# A three-helix minibinder against a gastropod pol polyprotein

The surface covered by the binder was largely helical, combining a leucine-rich stretch near the target's N-terminus with a later segment of mixed hydrophobic and charged residues. The target was the retrovirus-related pol polyprotein from transposon opus of Gastropoda, and the sequence used may represent one domain of it.

Target sequence: MSQPQGESIQALLAALTSQLQSMTVQPNISAVSLKLPEFWTTSPEVWFARVEAQFGTKNISTDKTKYDYVVSALDVKTAEEVQDVLVNPPDANKYSVLKRALLKAFGKS

Starting binder, 78 residues: SFAEELRRRAGRMSRRQLLRLMLFFARMAIRRLRRLIKELRREAAGGDAAARAEERIAKVNLRRLKKIERKVKRKLAQ

Backbone model:
Amino acid sequence: MSQPQGESIQALLAALTSQLQSMTVQPNISAVSLKLPEFWTTSPEVWFARVEAQFGTKNISTDKTKYDYVVSALDVKTAEEVQDVLVNPPDANKYSVLKRALLKAFGKS
Amino acid sequence: SFAEELRRRAGRMSRRQLLRLMLFFARMAIRRLRRLIKELRREAAGGDAAARAEERIAKVNLRRLKKIERKVKRKLAQ
């Protein structure tokens, strides 16, 4: 006889994806969406300059917090281009690694 | 969406990688909801009944996400 387990990973994954999906139909609050624009695939250097200015004015300096903000600004196609960093983030310098990956994938230099 | 990406990738990741990604998405969503709730409280205090209703829904979603986050953290620690 198997013991009752807490939620399986698959059950938690289903619960999380359902919750995330329901949130995408929530009303948009323009003030929230204006603070961190969606990643600009055509002008990533300018996008990072703008985002880093906002980090400065809001005293956001923690590597993990900066990383989280940038990830939240990526659409699915952009996230696929850097999925290795998202799935296997380094222990340190997460923001720098993600920034470098995005600039490499979408930068024109 | 991230929800669709998370489902598509699930079968290709190790247990630990999947839990880590789930935790990350849960935390991102929690952060967004906290900001939304703060804005909705301001608008509801101004008498906006729709904002009050939306605040209640957002609080329910936040509570559900925090429960999922705790369960994922627990499994990741095992």

All structures and binding outcomes described here were predicted by computation, and none came from an assay. Each candidate was made from, and compared with, the best design up to that point, called the parent sequence. Replacements always refer to the binder.

## Binder helices and the acidic patch

The first candidate, R9E/L65E/K71L, gave a predicted loss. It reversed a charge in helix 1 and, in helix 3, added an acid and removed a base. Neither it nor the starting binder could be placed reliably on the target, so contacts could not explain the result.

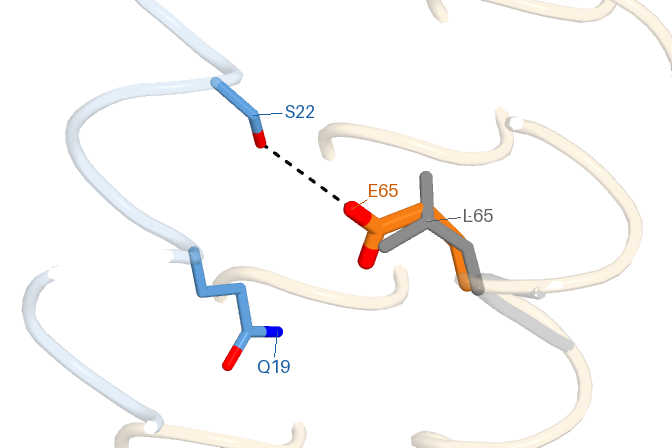
Binder replacement L65E is overlaid near target Q19 and S22, with the old side chain in gray, the new one in orange and target residues in blue. Throughout, dashed lines are the polar contacts of just the one model drawn; a bond that most other predictions lack is treated as absent in the text.

L19S/L33A/L36T left the prediction essentially unchanged, and the starting sequence remained the parent. Three leucines of helix 2 became smaller or more polar residues, but the binding arrangement was as uncertain as before.

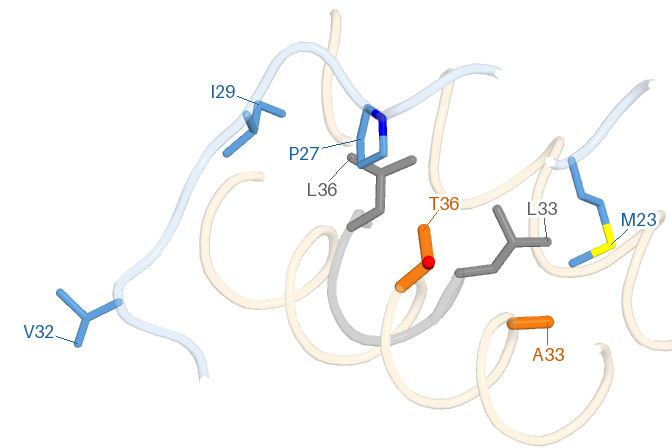
Binder replacements L36T and L33A are shown with target M23, P27, I29 and V32.

F24M/F25V/R35S produced a predicted gain and became the parent sequence. The binder now took a defined position, with M24 against target A79, E80, Q83 and L86, V25 against target L20, and S35 just reaching target Y69. A flexible methionine and a compact valine may have fitted where adjacent aromatic rings could not, although no replacement was tested alone.

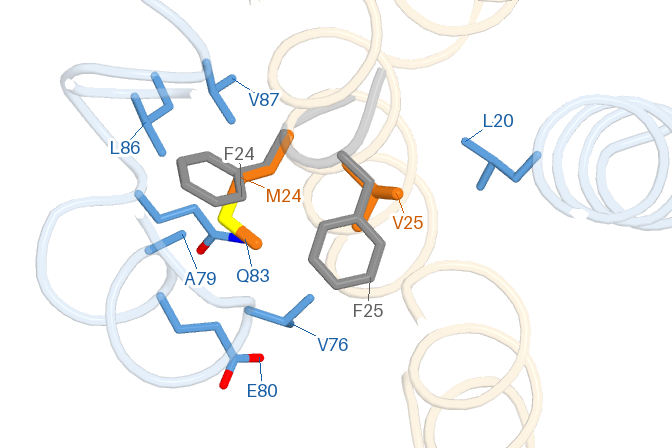
Binder replacements F24M and F25V are overlaid among target L20, A79, E80, Q83 and L86.

R7K/R9E/K38R was predicted to be neutral and was not retained. Binder K7 kept the arginine's contact with target T17, while position 38 moved from grazing target T65 to resting on Y69. At position 9, a salt bridge to target E80 gave way to a close pairing of negative charges. Either that bridge mattered little, or its removal was offset by new contacts, including a hydrogen bond from binder E5 to the backbone of target V76.

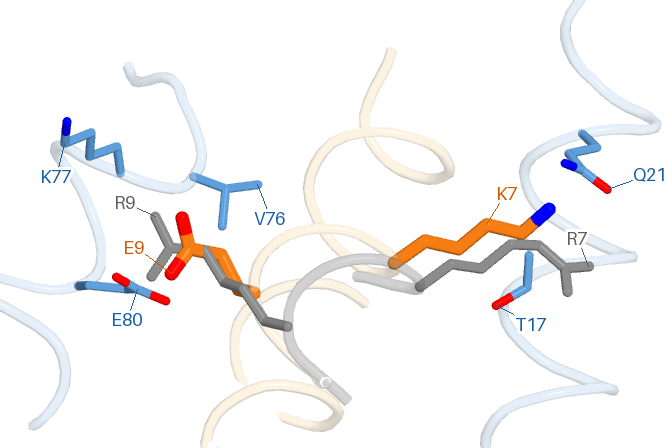
Binder replacements R7K and R9E appear beside target T17, Q21, V76, K77 and E80.

## Helix 2 and its flanking contacts

With M22D/M24I/R42Q, the outcome was a large predicted loss, and the binder no longer had a dependable placement. In the parent, M22 lay against target L12, L13 and L16, M24 occupied the site around target A79 and L86, and R42 hydrogen-bonded to target S33. Burying a charged aspartate among leucines is costly and was a plausible cause, though the other replacements may have contributed.

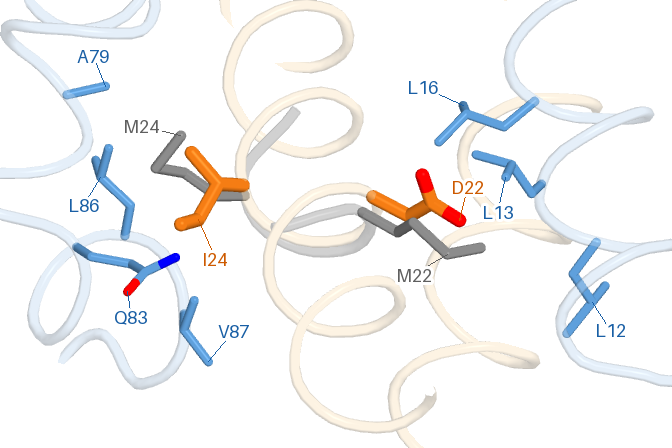
Binder replacements M24I and M22D are overlaid near target L12, L13, L16, A79, Q83 and L86.

The candidate R9Q/R32V/E39M showed a predicted loss. Binder Q9 touched target V76 in place of the salt bridge to E80, V32 gave up both packing and a backbone hydrogen bond at target S72, and M39 stayed against target V32 but lacked the glutamate's hydrogen bonds to S33. Packing also shifted elsewhere. The combined removal of polar interactions may have outweighed the new nonpolar ones.

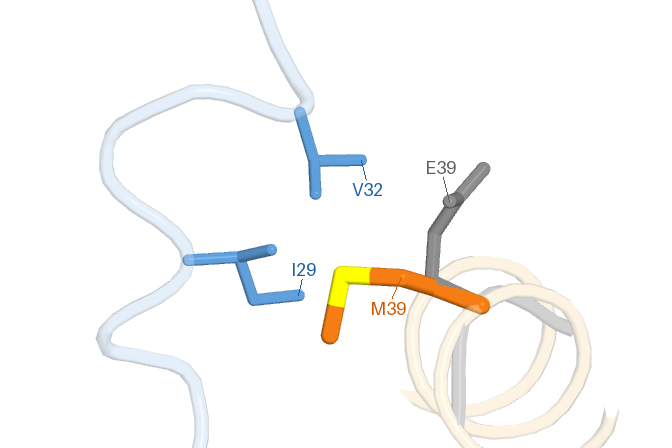
Binder replacement E39M is overlaid next to target I29 and V32.

A3Y/R64N made no appreciable difference to the prediction, so the parent was kept. Where alanine had met target T17 and Q21, binder Y3 lay against L20 and Q21 and hydrogen-bonded to the L20 backbone. Binder N64 added a hydrogen bond to the existing contact with target Q19. However, binder F2, E5 and L6 lost contacts with target L20, V76 and L16, respectively, which may have cancelled any benefit.

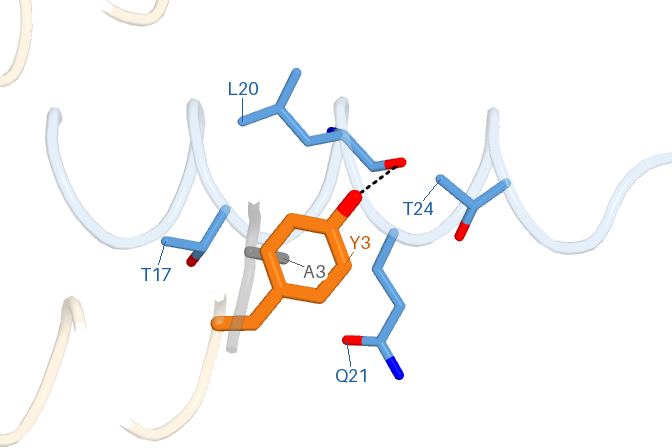
Binder replacement A3Y is shown with target T17, L20, Q21 and T24.

## The target's N-terminal helix and nearby sites

R7S/L23F/V72E led to a large predicted loss and left the complex poorly defined. In the parent, R7 had rested on target T17, L23 had lightly brushed V87, and V72 had covered L12. Glutamate at position 72 would bring a charge to the leucine-rich face, as aspartate at 22 would, but its effect could not be separated from the shorter side chain at 7 or the bulkier one at 23.

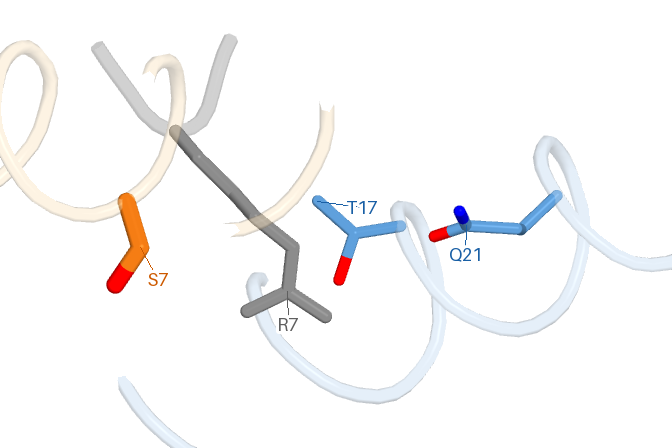
Binder replacement R7S is overlaid beside target T17 and Q21.

F2M/R15D/K75H yielded a predicted gain and was carried forward. Binder M2 still met target L20 and V76, and D15 still met I9. H75 preserved the lysine's contact with target L12 and its hydrogen bond to the E7 backbone, but not the contact with S8. Elsewhere, binder R9 reached target K77. These small differences did not clearly explain the gain.

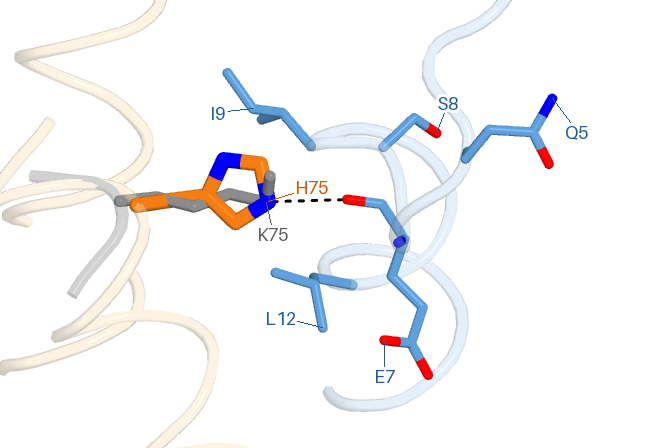
Binder replacement K75H appears with target Q5, E7, S8, I9 and L12.

For L21M/A29S, the prediction was level with the parent, and neither replacement was kept. Binder M21 settled against target E80, which leucine had only skimmed, while position 29 stayed at the fringe of target L20. Binder E54 gained a contact with target P27, whereas M2 and R9 lost theirs with L20 and K77. Both replaced positions appeared peripheral enough to tolerate modest changes.

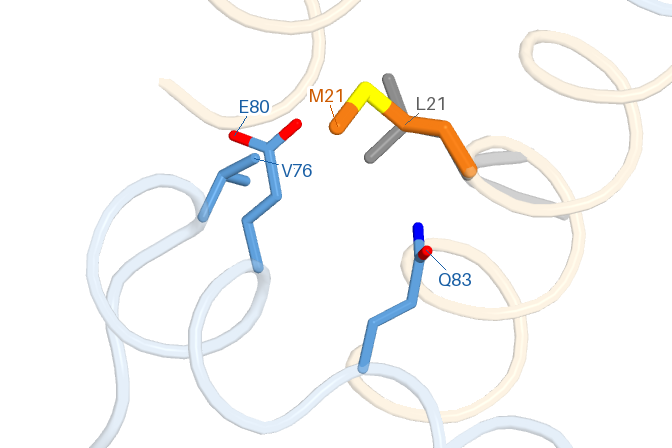
Binder replacement L21M is shown near target V76, E80 and Q83.

R9N/M24L/I57V resulted in a predicted loss. The short N9 lost the arginine's salt bridge to target E80 and its contact with K77. Binder L24 met the same residues as methionine, position 57 remained marginal at target Q26, and R27 gained packing with target V87. The missing bridge may have contributed, but the earlier neutral candidate containing R9E argued against its being essential. A poorer fit of branched leucine at 24 was also possible.

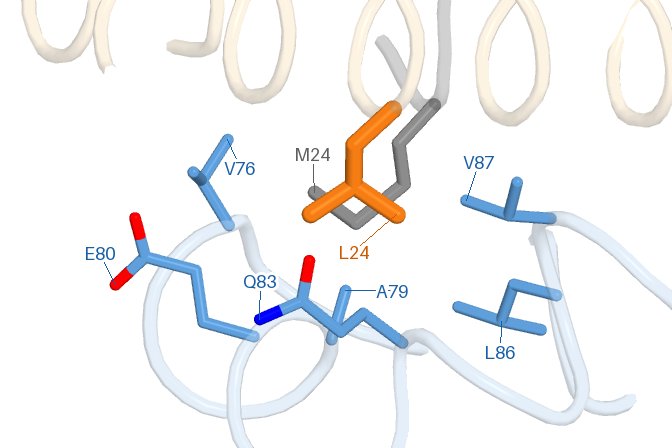
Binder replacement M24L is drawn among target A79, E80, Q83 and L86.

A3K/A26R incurred a large predicted loss, with no trustworthy binding arrangement. The parent's A3 sat against target T17, L20 and Q21, and A26 lay just within reach of L16. Long, charged side chains may have been hard to accommodate along this helix. Since position 3 had accepted tyrosine, size alone there was an unlikely explanation, leaving charge or crowding at 26 as possibilities.

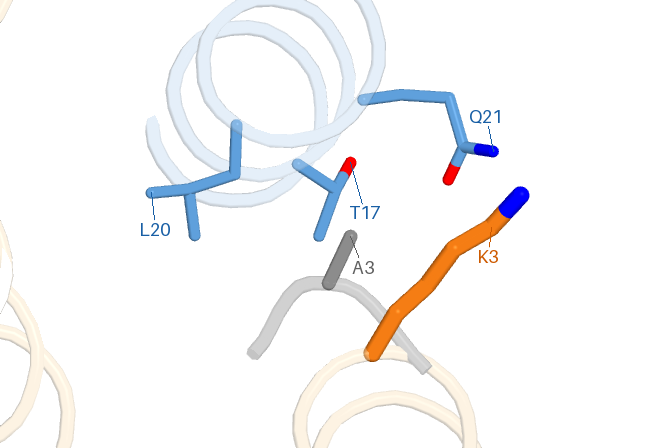
Binder replacement A3K is overlaid near target T17, L20 and Q21.

## The surface around target D68 and V71

R31A/R32N brought a large predicted gain and became the parent sequence. Binder R31 had contacted target Y67, D68 and V71 and formed a salt bridge with D68, while alanine kept only the packing with D68 and V71. N32 rested on target S72 in place of the arginine's hydrogen bond to the L74 backbone.

Further along helix 2, L23 engaged target V87, R27 hydrogen-bonded to the backbone of target L86, and R34 met target D68. Shortening the adjacent arginines may have let the whole helix seat more closely, although the credit could not be divided between them.

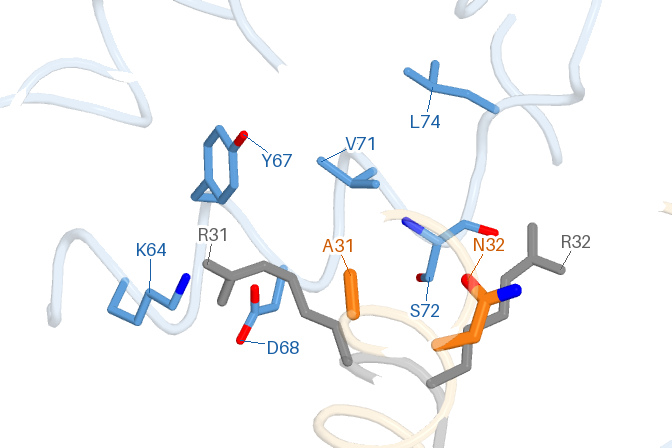
Binder replacements R31A and R32N are shown with target Y67, D68, V71, S72 and L74.

L6M/A31K/R42Y caused a large predicted loss. Binder M6 added target T17 to its contacts with L13 and L16, but K31 retained D68 without V71, and Y42 lost the arginine's faint contacts with target L34 and Y69. Binder M22, M28 and N32 also separated from target L12, D75 and S72, respectively. Restoring a long, basic side chain at 31 may have unseated helix 2, though that change was not isolated.

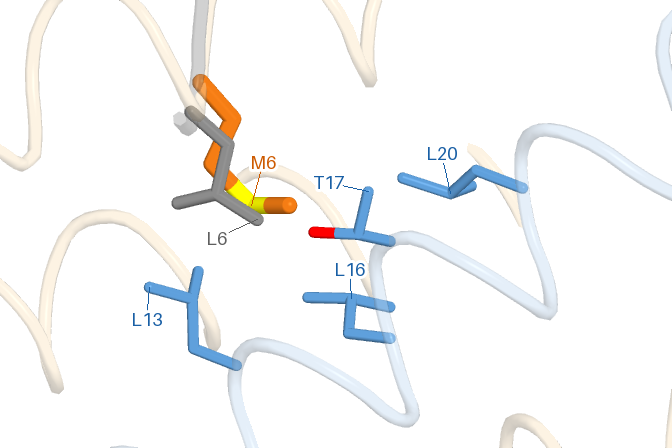
Binder replacement L6M appears beside target L13, L16, T17 and L20.

## The interface rim and the leucine-rich face

E5Q/L21T gave neither a predicted gain nor a loss, and the parent stood. Binder Q5 lay against target V76 as glutamate had, suggesting that this contact did not need a charge. T21 kept a glancing contact with target Q83 and dropped the one with E80, again marking position 21 as tolerant.

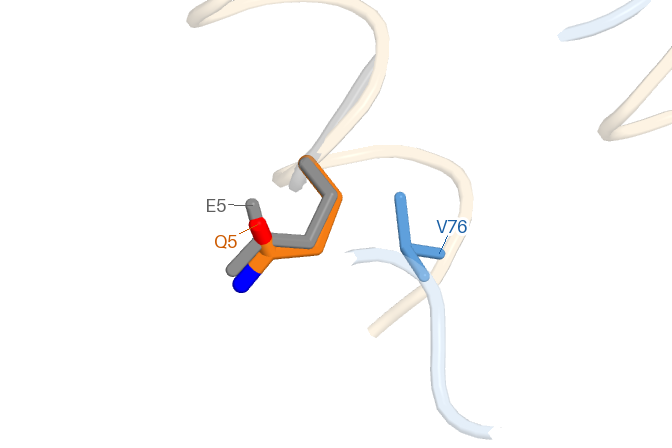
Binder replacement E5Q is shown next to target V76.

R7G/L18F/A26P registered a predicted loss. Binder G7 no longer reached target T17, and F18 kept L13 but lost I9. P26 pressed more closely on target L16, while binder M22 lost that leucine and L23 lost target V87. Glycine and proline both tend to destabilize helices, so a distorted backbone may have compounded the reduced packing.

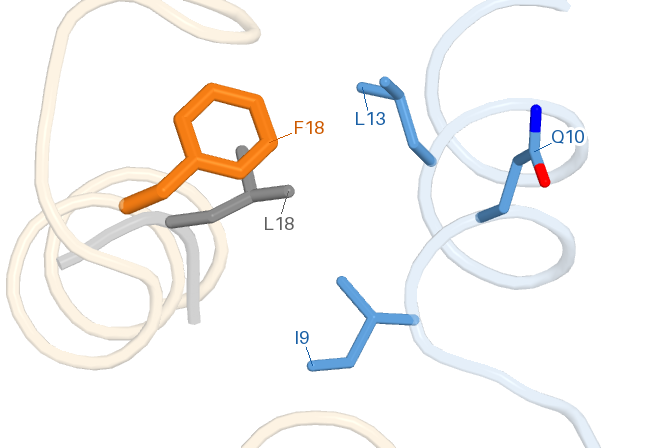
Binder replacement L18F is drawn with target I9, Q10 and L13.

For L65H/K71Y/H75L, the result was a large predicted loss. Binder H65 kept target Q19 but lost M23. Y71 remained on target L12 without the lysine's salt bridge to E7, and L75 lost both L12 and the hydrogen bond to the E7 backbone. Binder N61 also disengaged from target Q19 and M23. New contacts from helix 2 apparently could not compensate for this loosening along helix 3.

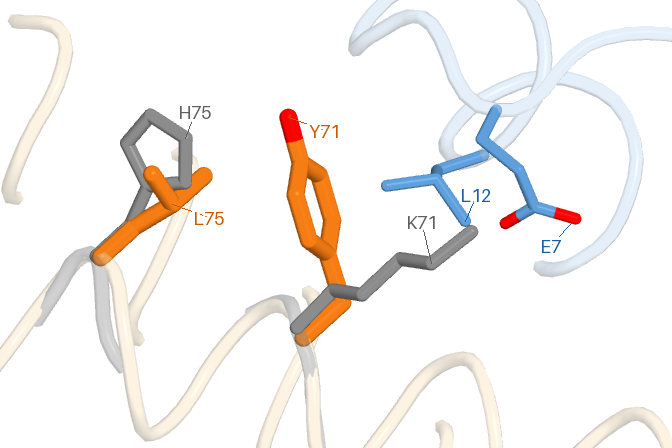
Binder replacements K71Y and H75L are overlaid beside target E7 and L12.

## The interface as a whole

The best design combined F24M/F25V/R35S, F2M/R15D/K75H and R31A/R32N. It showed a large predicted gain over the starting binder and had a confidently modelled interface.

Final binder sequence: SMAEELRRRAGRMSDRQLLRLMLMVARMAIANLRSLIKELRREAAGGDAAARAEERIAKVNLRRLKKIERKVKRHLAQ

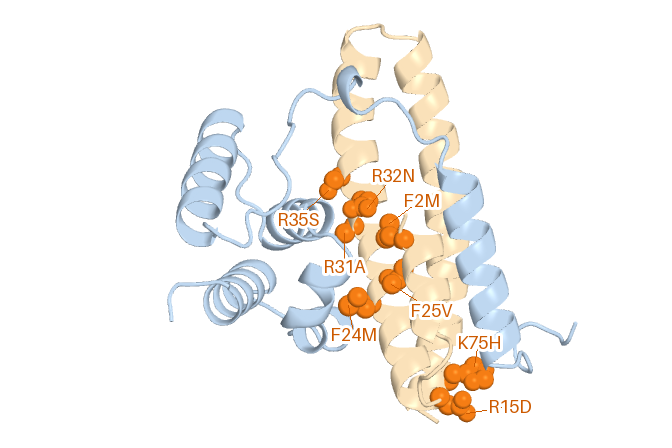
The whole final complex is shown with the target in pale blue, the binder in pale orange and side chains that differ from the start as orange spheres.

The predictions favored hydrophobic coverage of the target's I9, L12, L13 and L16 face, supplied by binder L6, L18, L19, M22, I68 and V72. Helix 3 extended this surface with L65 on target M23 and with polar partners at either end: N61 for target Q19, and K71 and H75 for target E7.

Across target D68 to V87, they favored flexible methionines at binder positions 24 and 28 and short side chains at 31 and 32. Around these, binder R9, R20 and R34 paired with target E80, D84 and D68, respectively, and R27 hydrogen-bonded to the target backbone. Binder positions 5 and 21 tolerated the changes tried.

Because replacements were made in groups, the features to avoid remain inferences. The predictions disfavored candidates with acids at binder positions 22 or 72, long basic residues at 3, 26 or 31, helix-breaking residues at the interface, or weakened polar contacts along helix 3. Overall, they favored intact helices with a compact, nonpolar contact surface and complementary charges at its edges.